Target, a thiol-disulfide isomerase or thioredoxin from Chitinophaga: MKFFLFIALAVIWPARSPFAQDLQPAKPHRLSVGDTVPDISFFLWPESKPTQLSDFSGQLVILDFWATWCNSCIRMFPKADSLQKQFSGQVQFLLVNSCRPTQDSTPQLQKFFRRWQDTKGQPFPLATATNDTTAFKLFPHIYIPHYVWISADRRVLGITSAEAVTTSNIQKALNGHILQEPIKGDRYDKDY

Starting design, a 63-residue minibinder: MAYIRIRPDQPLTEEELRDLPFRLAKELGAEVLLVDRGTDDYVFFRMRGPDGDEIVIAVRLRR

Folding the sequences together gives this model.
Amino acid sequence: MKFFLFIALAVIWPARSPFAQDLQPAKPHRLSVGDTVPDISFFLWPESKPTQLSDFSGQLVILDFWATWCNSCIRMFPKADSLQKQFSGQVQFLLVNSCRPTQDSTPQLQKFFRRWQDTKGQPFPLATATNDTTAFKLFPHIYIPHYVWISADRRVLGITSAEAVTTSNIQKALNGHILQEPIKGDRYDKDY
Amino acid sequence: MAYIRIRPDQPLTEEELRDLPFRLAKELGAEVLLVDRGTDDYVFFRMRGPDGDEIVIAVRLRR
């Protein structure tokens, strides 16, 4: 464990130096059900507009991790759109494309959204964060689609597969209840 | 990109399916990236090979 070396090095540097080697902030720890989510930033497609989790004030936020090549993810998008409309401003699905594990490039993302618009005759209806690294580190997973249910006060209410995305579970989550669903625990061989 | 198709002789159990991407990654010297649960017929493993190239493994779930 290397923390003793960092502590020793930090003591050597003067406190007023702008280049003093302070311990870097700990990387975000993996979060689980019941944990508070930091006010992390997302960069919304297509403008890469910086948006914080707290900008969805008063809403249940459901993070929906996907990839352009994940057909099972994409098949859920009409249902997510319908549920979001049904709950009229109380629920926000936020699609998250994490750049490293998906290997999705900007051209692949552009191709996906263009094809959606061409096929459906309308722009893509769900808010989408791209080039994500932070949300994936907090909520690592292997199987997609992967859903993280975040209450309006930024508590994790569930970590689920697609089967849990139902009207009943949204109603429970809107009431602040931790979901009765099993926690989706993906196996991890290595850190991301 | 390499694309590999696997047809098991018998349907995989849930435990076997959970472990298979990691077993195959070990044999290939690859890193598991993500798994698309796919359809009732297929699951897709996405991996990064030892040279940095992508590997996609399609595993048939039904006989």
């Amino acid at each position: 464990m290397k923390f003793f070396l960092f502590i020793a090095l930090a003591v050597i540097w003067p406190a007023r130096s702008p280049f003093a080697q302070d311990l870097q902030p700990a990387k975000p720890h993996r979060l689980s059900v019941g944990d508070t989510v930091p006010d992390i930033s997302f960069f919304l497609w297509p403008e890469s507009k910086p948006t914080q989790l707290s900008d969805f004030s008063g809403q249940l936020v459901i993070l929906d991790f996907w990839a352009t090549w994940c057909n099972s993810c994409i098949r859920m998008f009409p249902k997510a759109d319908s549920l979001q409309k049904q709950f009229s401003g109380q629920v926000q699905f936020l699609l998250v494309n994490s750049c490293r594990p998906t290997q999705d490039s900007t051209p692949q993302l552009q191709k996906f959204f263009r094809r959606w618009q061409d096929t459906k005759g309308q722009p893509f209806p769900l808010a989408t964060a791209t080039n994500d690294t932070t949300a994936f580190k907090l909520f690592p997973h292997i199987y997609i689609p992967h859903y993280v249910w975040i209450s309006a006060d930024r508590r994790v209410l569930g970590i689920t597969s697609a089967e849990a995305v139902t009207t009943s579970n949204i109603q429970k989550a809107l009431n602040g209840h931790i979901l009765q669903e099993p926690i989706k625990g993906d196996r991890y061989d290595k850190d991301y | 990109m390499a694309y590999i198709r696997i047809r098991p002789d018998q349907p995989l159990t849930e435990e076997e399916l959970r472990d298979l991407p990691f077993r195959l990654a070990k044999e290939l010297g690859a890193e598991v990236l993500l798994v698309d649960r796919g359809t009732d017929d297929y699951v897709f493993f996405r991996m990064r090979g030892p040279d940095g190239d992508e590997i996609v493994i399609a595993v048939r779930l039904r006989r």

The site on the target includes Trp69 to Ser72, Arg75, Arg100 to Gln103, the loop from His141 to Ile144, and a stretch around Arg187. The binder's second strand runs along the His141 loop, while its first helix lies against Ile142, Tyr143, Arg187 and Asp189. All structures and effects on binding described here are computed, not measured. Each mutant is compared with the parent sequence, meaning the best design up to that point.

## Mutant 1: L17K

Leu17, in the binder's first helix, hydrogen bonds through its backbone to target Tyr143. With L17K, predicted binding is weaker, and the parent sequence is kept. Lys17 makes no lasting contact, the binder shifts, and binder Leu33 and Gly38 lose target Pro101 and Arg75, respectively. Lysine could form the same backbone bond, so the leucine side chain may help position the helix.

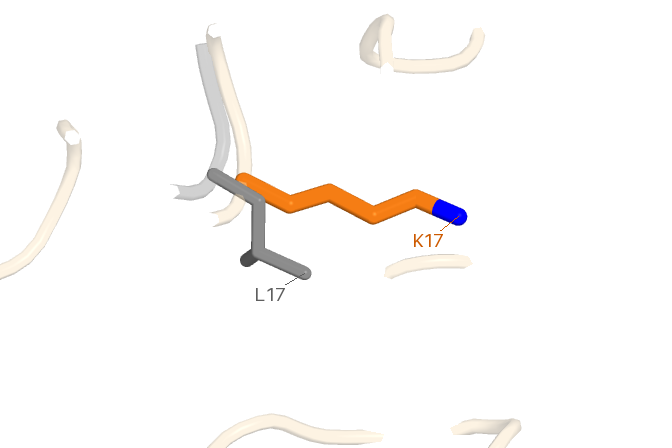
L17K, with the old side chain in gray and the new in orange; target residues, blue in the close-ups, are too distant to appear here. Dashes in these pictures mark polar contacts in a single prediction; the description keeps to bonds found in a majority of the models.

## Mutant 2: R18D

R18D reverses the charge of a helix residue that rests against target Arg187. The calculation favors this mutant, which becomes the parent sequence. Asp18 hydrogen bonds to target Tyr143, although binder Leu33 loses touch with Pro101. An acid probably suits the neighborhood of Arg187 better than another positive charge.

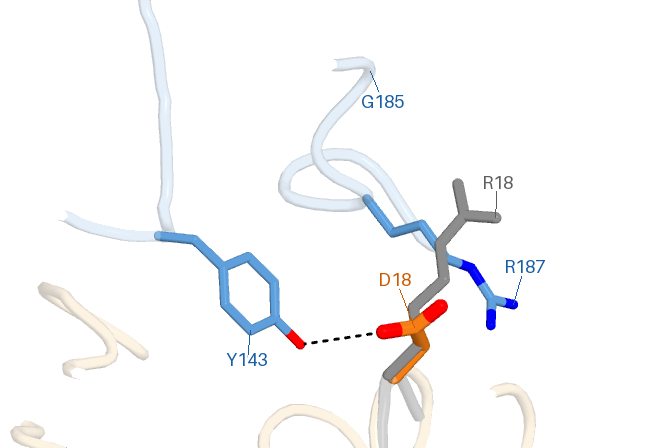
R18D with target Tyr143, Gly185 and Arg187.

## Mutant 3: L34I

Leu34, on the second strand, nestles among target Trp69, Pro101, Thr102, Ile142 and Ile144. The L34I mutant is predicted to bind far worse and is discarded. No reliable binding arrangement emerges, so the contacts offer no explanation. Isoleucine branches closer to the backbone and may fit this largely hydrophobic pocket poorly.

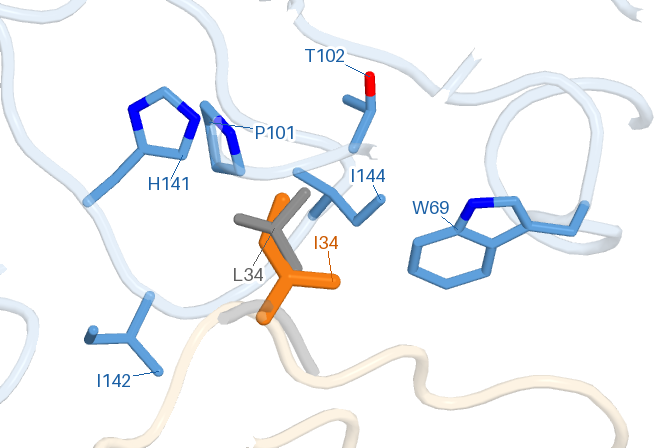
L34I with target Trp69, Pro101, Thr102, His141, Ile142 and Ile144.

## Mutant 4: R23K

R23K alters a helix residue that has no consistent contact with the target. Predicted binding is essentially unchanged, and Arg23 stays. Lys23 only grazes target Tyr192, as might be expected of a similar side chain at the edge of the interface.

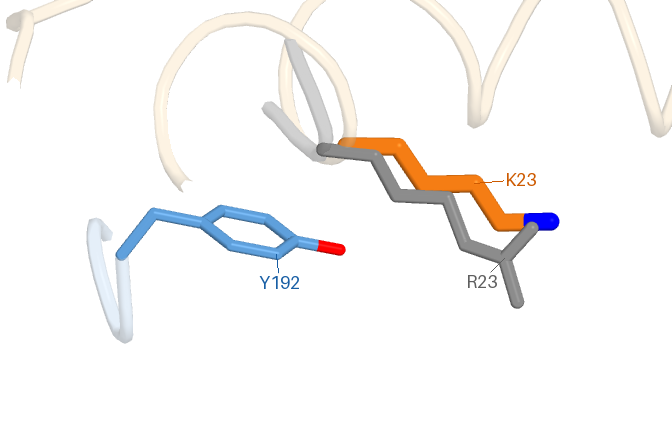
R23K with target Tyr192.

## Mutant 5: F44N

Phe44, on the third strand, does not regularly touch the target. By the model, the F44N mutant is more likely to bind, and the substitution is carried forward. Asn44 lies against target Trp69. Binder Leu33 regains Pro101, Leu34 reaches His141, and Asp36 bonds to the Ser72 backbone, while Val32 loses Ile142 and Gly38 loses Arg75. The smaller side chain may let the sheet settle more closely around Trp69.

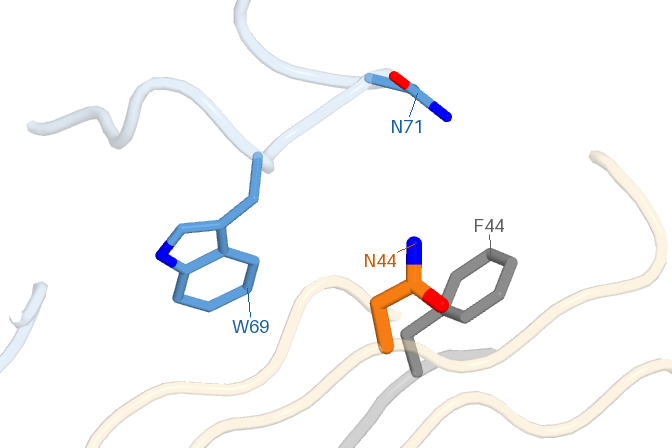
F44N with target Trp69 and Asn71.

## Mutant 6: L33Y

Binder Leu33 packs against target Pro101 and Gln103 from the second strand. L33Y is strongly disfavored by the calculation and is dropped. The binder moves, leaving Tyr33 only brushing Pro101, Gln103 and Ile142. The rigid ring apparently cannot reproduce the fit of leucine.

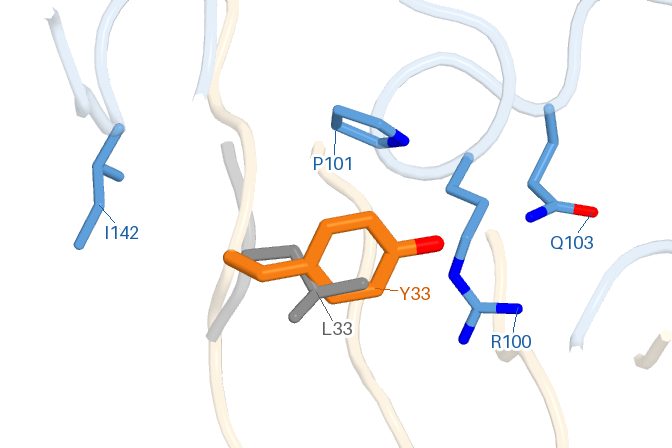
L33Y with target Arg100, Pro101, Gln103 and Ile142, the old binder superposed on the new pose.

## Mutant 7: D36E

Asp36, at the end of the second strand, touches target Cys70 and hydrogen bonds to the backbone of Asn71 and Ser72 and to the Ser72 side chain. Lengthening it by D36E weakens predicted binding, so aspartate is retained. Glu36 keeps these interactions and adds packing on Ser72, and binder Tyr42 gains a hydrogen bond to Asn71. The contacts do not account for the result, though a longer, more flexible acid may cost more to hold in place.

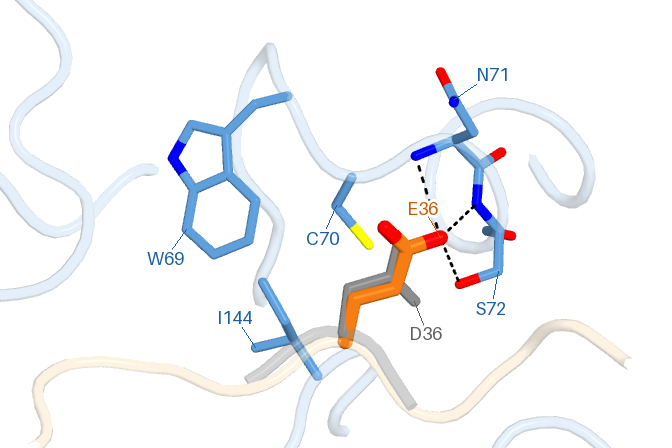
D36E with target Trp69, Cys70, Asn71, Ser72 and Ile144.

## Mutant 8: E31D

E31D shortens an acid on the second strand that forms a salt bridge with target Arg100. This mutant is predicted to bind worse, and the parent sequence stands. Asp31 has no stable partner on the target, probably because its carboxylate falls short of the arginine.

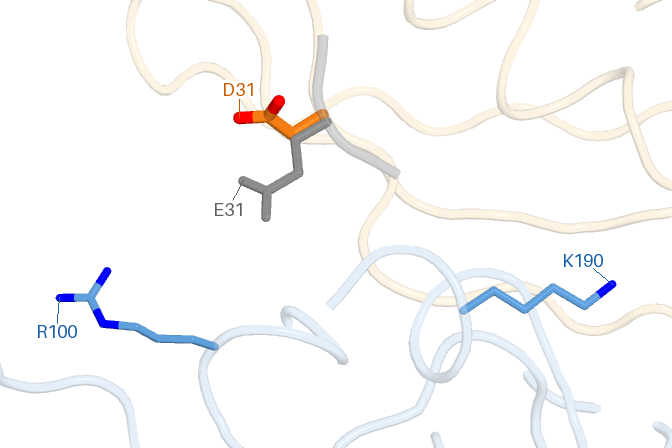
E31D with target Arg100 and Lys190.

## Mutant 9: R46W

Arg46, on the binder's third strand, lies against target Trp69. Predicted binding is much weaker with R46W, which is not kept. Trp46 still touches Trp69, but the binder is displaced. Its Phe22 gains Ile142, while Leu34 loses His141 and Asp36 loses its bonds to the Asn71 and Ser72 backbone. The bulky indole seems to meet Trp69 at the expense of the neighboring strand's fit.

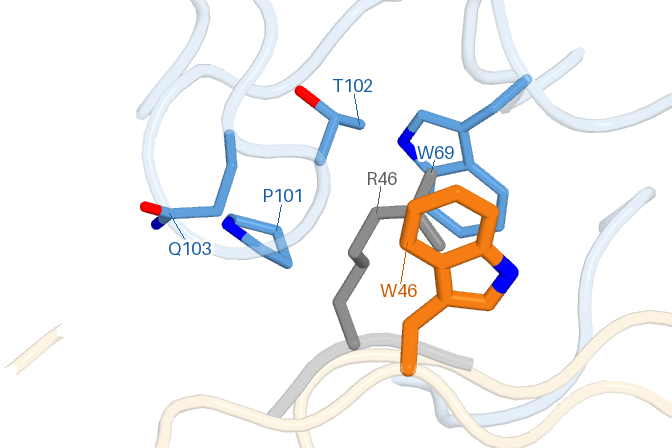
R46W with target Trp69, Pro101, Thr102 and Gln103.

## Mutant 10: T39D

Thr39, in the loop after the second strand, makes only glancing contact with target Arg75. T39D gives stronger predicted binding and enters the parent sequence. Asp39 forms a salt bridge with Arg75 and both packs against and hydrogen bonds to Asn71. The backbone of binder Gly38 also recovers its bond to Arg75. Pairing an acid with this arginine likely anchors the loop.

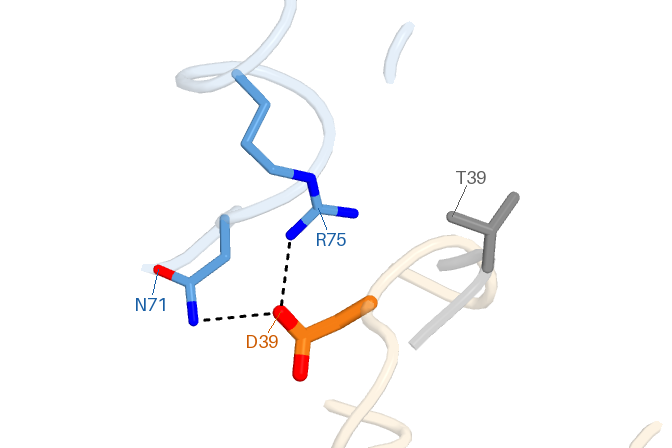
T39D with target Asn71 and Arg75, the old binder superposed on the new pose.

## Mutant 11: L34I

L34I is now made in a parent sequence carrying Asn44 and Asp39, where Leu34 touches target His141 as well as Trp69, Pro101, Thr102, Ile142 and Ile144. The model again makes the mutant far less likely to bind, and leucine stays. Ile34 keeps Trp69, Pro101 and Ile144 but misses the rest of the pocket. Binder Phe22, Asp36 and Asp39 also lose contacts. Since the two side chains are isomers, shape is the likely cause.

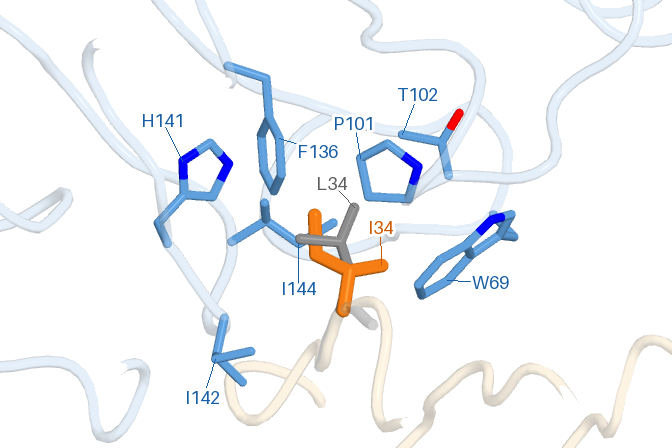
L34I with target Trp69, Pro101, Thr102, Phe136, His141, Ile142 and Ile144.

## Mutant 12: R5E

R5E reverses a charge on the first strand, where Arg5 has no regular target contact. The calculation shows no clear preference, so the parent sequence is unchanged. Glu5 does not engage the target either, which suggests that this charge is too remote to matter.

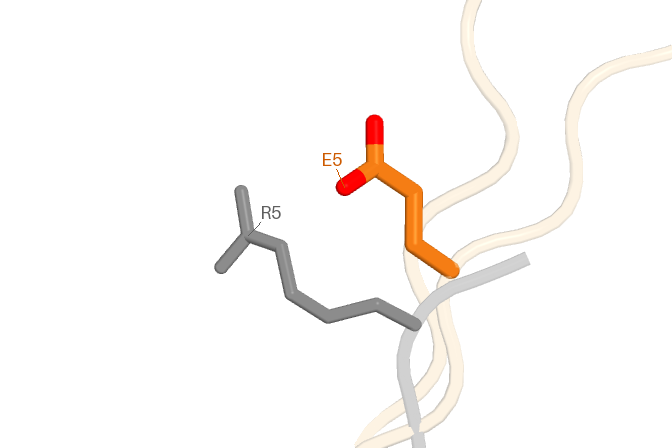
R5E, with no target residue near enough to be drawn.

## Mutant 13: V35G

Binder Val35 pairs backbone to backbone with target Ile142 and Ile144, and its side chain rests on Ile142 and Tyr143. The V35G mutant is predicted to bind much worse and is set aside. Gly35 preserves the hydrogen bonds but not the packing, and the binder shifts. Its helix makes new contacts with Tyr143, Asp186 and Ile142, but Phe22 leaves Asp189 and Tyr192, and Gly38 releases Arg75. Valine probably both covers hydrophobic surface and keeps the strand extended.

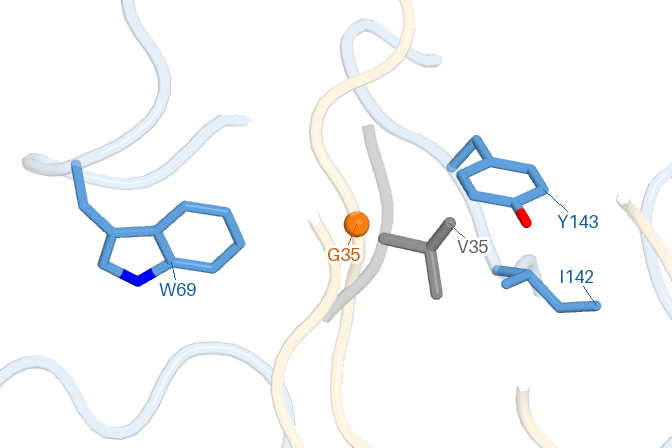
V35G with target Trp69, Ile142 and Tyr143, the old binder superposed on the new pose.

## Mutant 14: L33V

L33V shortens the binder leucine that lies on target Pro101 and Gln103. Predicted binding becomes far weaker, and Leu33 is retained. Val33 reaches only Pro101, and the binder changes position. Its Asn44 and Arg46 gain contacts with the Trp69 backbone and Thr102, but Gly38 and Asp39 lose Arg75. Taken with L33Y, this suggests a need for leucine's particular length and shape.

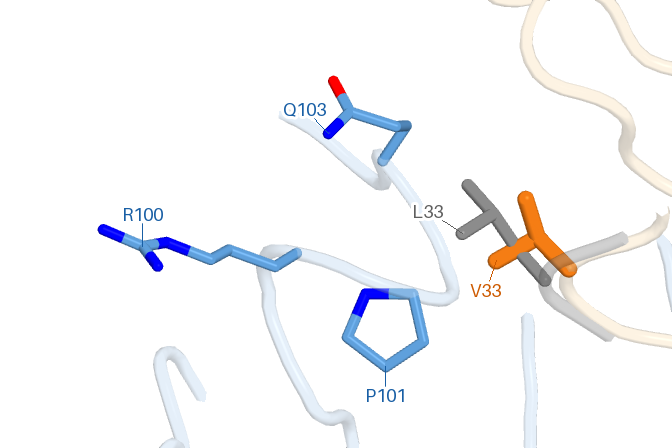
L33V with target Arg100, Pro101 and Gln103.

## Mutant 15: R46Q

In the current parent sequence, Arg46 contacts both Trp69 and Gln103 of the target. The calculation disfavors R46Q, and it is not adopted. Gln46 stays on Trp69 and bonds to the Thr102 backbone, but loses Gln103. As the binder moves, its Phe22 and Tyr42 gain contacts while Leu33, Gly38 and Asp39 lose some. Both replacements at position 46 disturb the pose, so arginine's reach, or its positive charge beside the Trp69 ring, may matter.

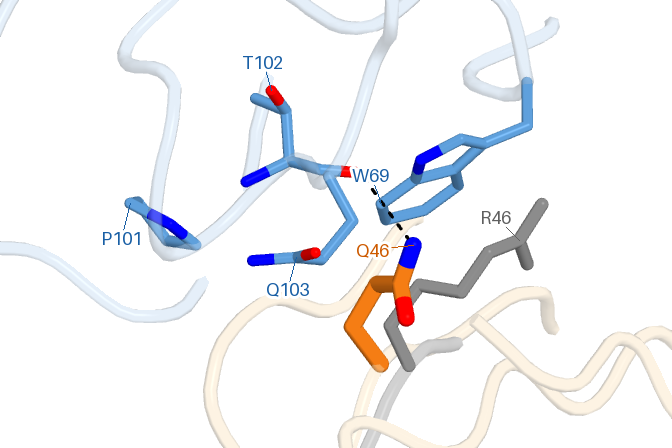
R46Q with target Trp69, Pro101, Thr102 and Gln103.

## Mutant 16: D18I

Binder Asp18 now hydrogen bonds through its backbone to target Arg187. With D18I the model predicts weaker binding, so aspartate remains. Ile18 packs against Arg187 without that bond, binder Phe22 loses Asp189 and Tyr192, and Asp36 loses the Ser72 backbone. The preference for aspartate over both arginine and isoleucine is consistent with attraction to Arg187, although no salt bridge from this position is seen.

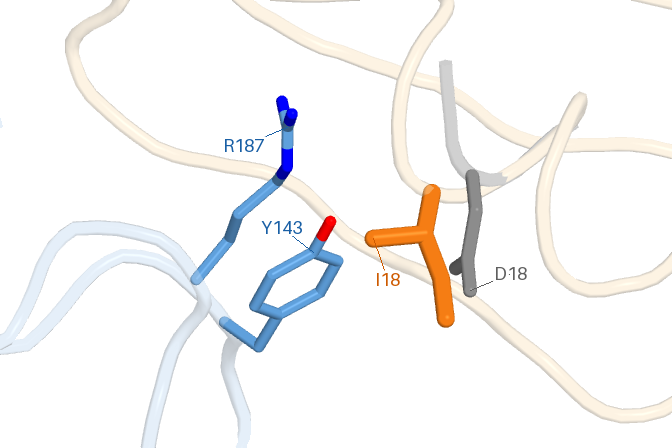
D18I with target Tyr143 and Arg187.

## Mutant 17: L34M

L34M puts an unbranched side chain in place of the leucine held between target Trp69, Pro101, Thr102 and the His141 loop. The mutant is less likely to bind, by the model, and is not carried forward. Met34 loses His141 and Ile142, and binder Asp39 no longer packs on Asn71. The penalty is milder than with isoleucine, perhaps because flexible methionine partly adapts to the pocket.

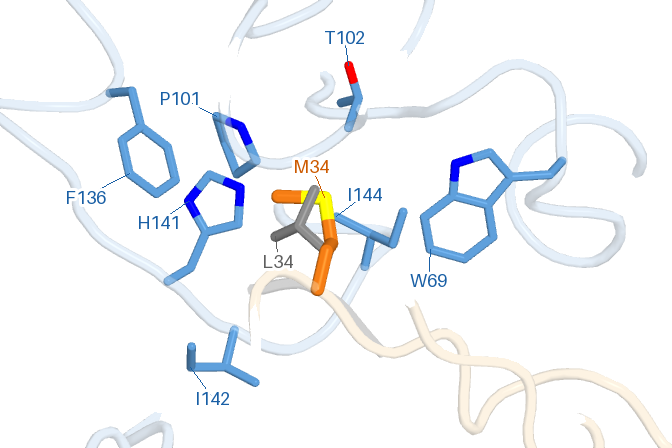
L34M with target Trp69, Pro101, Thr102, Phe136, His141, Ile142 and Ile144.

## Mutant 18: L34W

L34W introduces a large aromatic side chain where Leu34 meets target Trp69, Pro101, Thr102, His141, Ile142 and Ile144. Predicted binding is far weaker, and the parent sequence is kept. The model finds no dependable placement for the binder, plausibly because tryptophan is too large for the pocket.

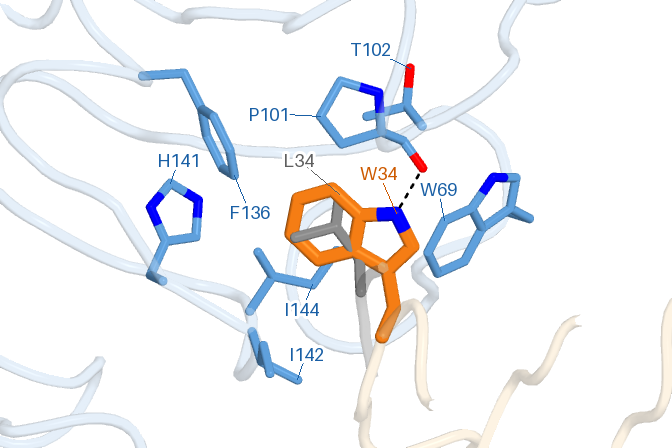
L34W with target Trp69, Pro101, Thr102, Phe136, His141, Ile142 and Ile144.

## The final design

The best design overall is mutant 10, which combines R18D, F44N and T39D: MAYIRIRPDQPLTEEELDDLPFRLAKELGAEVLLVDRGDDDYVNFRMRGPDGDEIVIAVRLRR

It is predicted to bind far better than the starting design, and its interface is modelled with confidence.

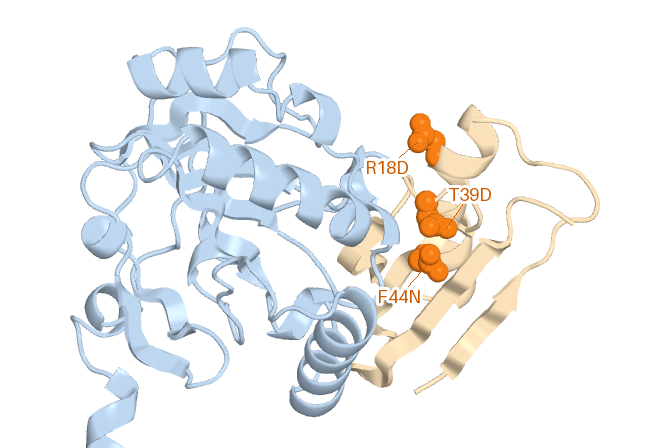
The final complex, with the target in pale blue, the binder in pale orange, and side chains that differ from the start as orange spheres.

The predictions favor a binder whose second strand pairs with target Ile142 and Ile144 and carries closely fitted aliphatic side chains. These are Leu33 on Pro101 and Gln103, Leu34 in the pocket beside Trp69, and Val35 on Ile142 and Tyr143. Beside Trp69, the calculation prefers small, polar Asn44 to phenylalanine, and long, positive Arg46 to tryptophan or glutamine.

Around this core, the predictions favor acids of suitable length: aspartate at binder position 18 near target Arg187, at 36 against Asn71 and Ser72, and at 39 opposite Arg75, with glutamate at 31 near Arg100. Binder Asp19 and Phe22 also engage the stretch from Arg187 to Tyr192, but were not varied. The single substitutions tried at positions 5 and 23 make little difference. The model argues against lysine at 17, arginine or isoleucine at 18, aromatic bulk at 33, 34 or 46, and above all changes to the size or branching of the hydrophobic side chains at 33 to 35.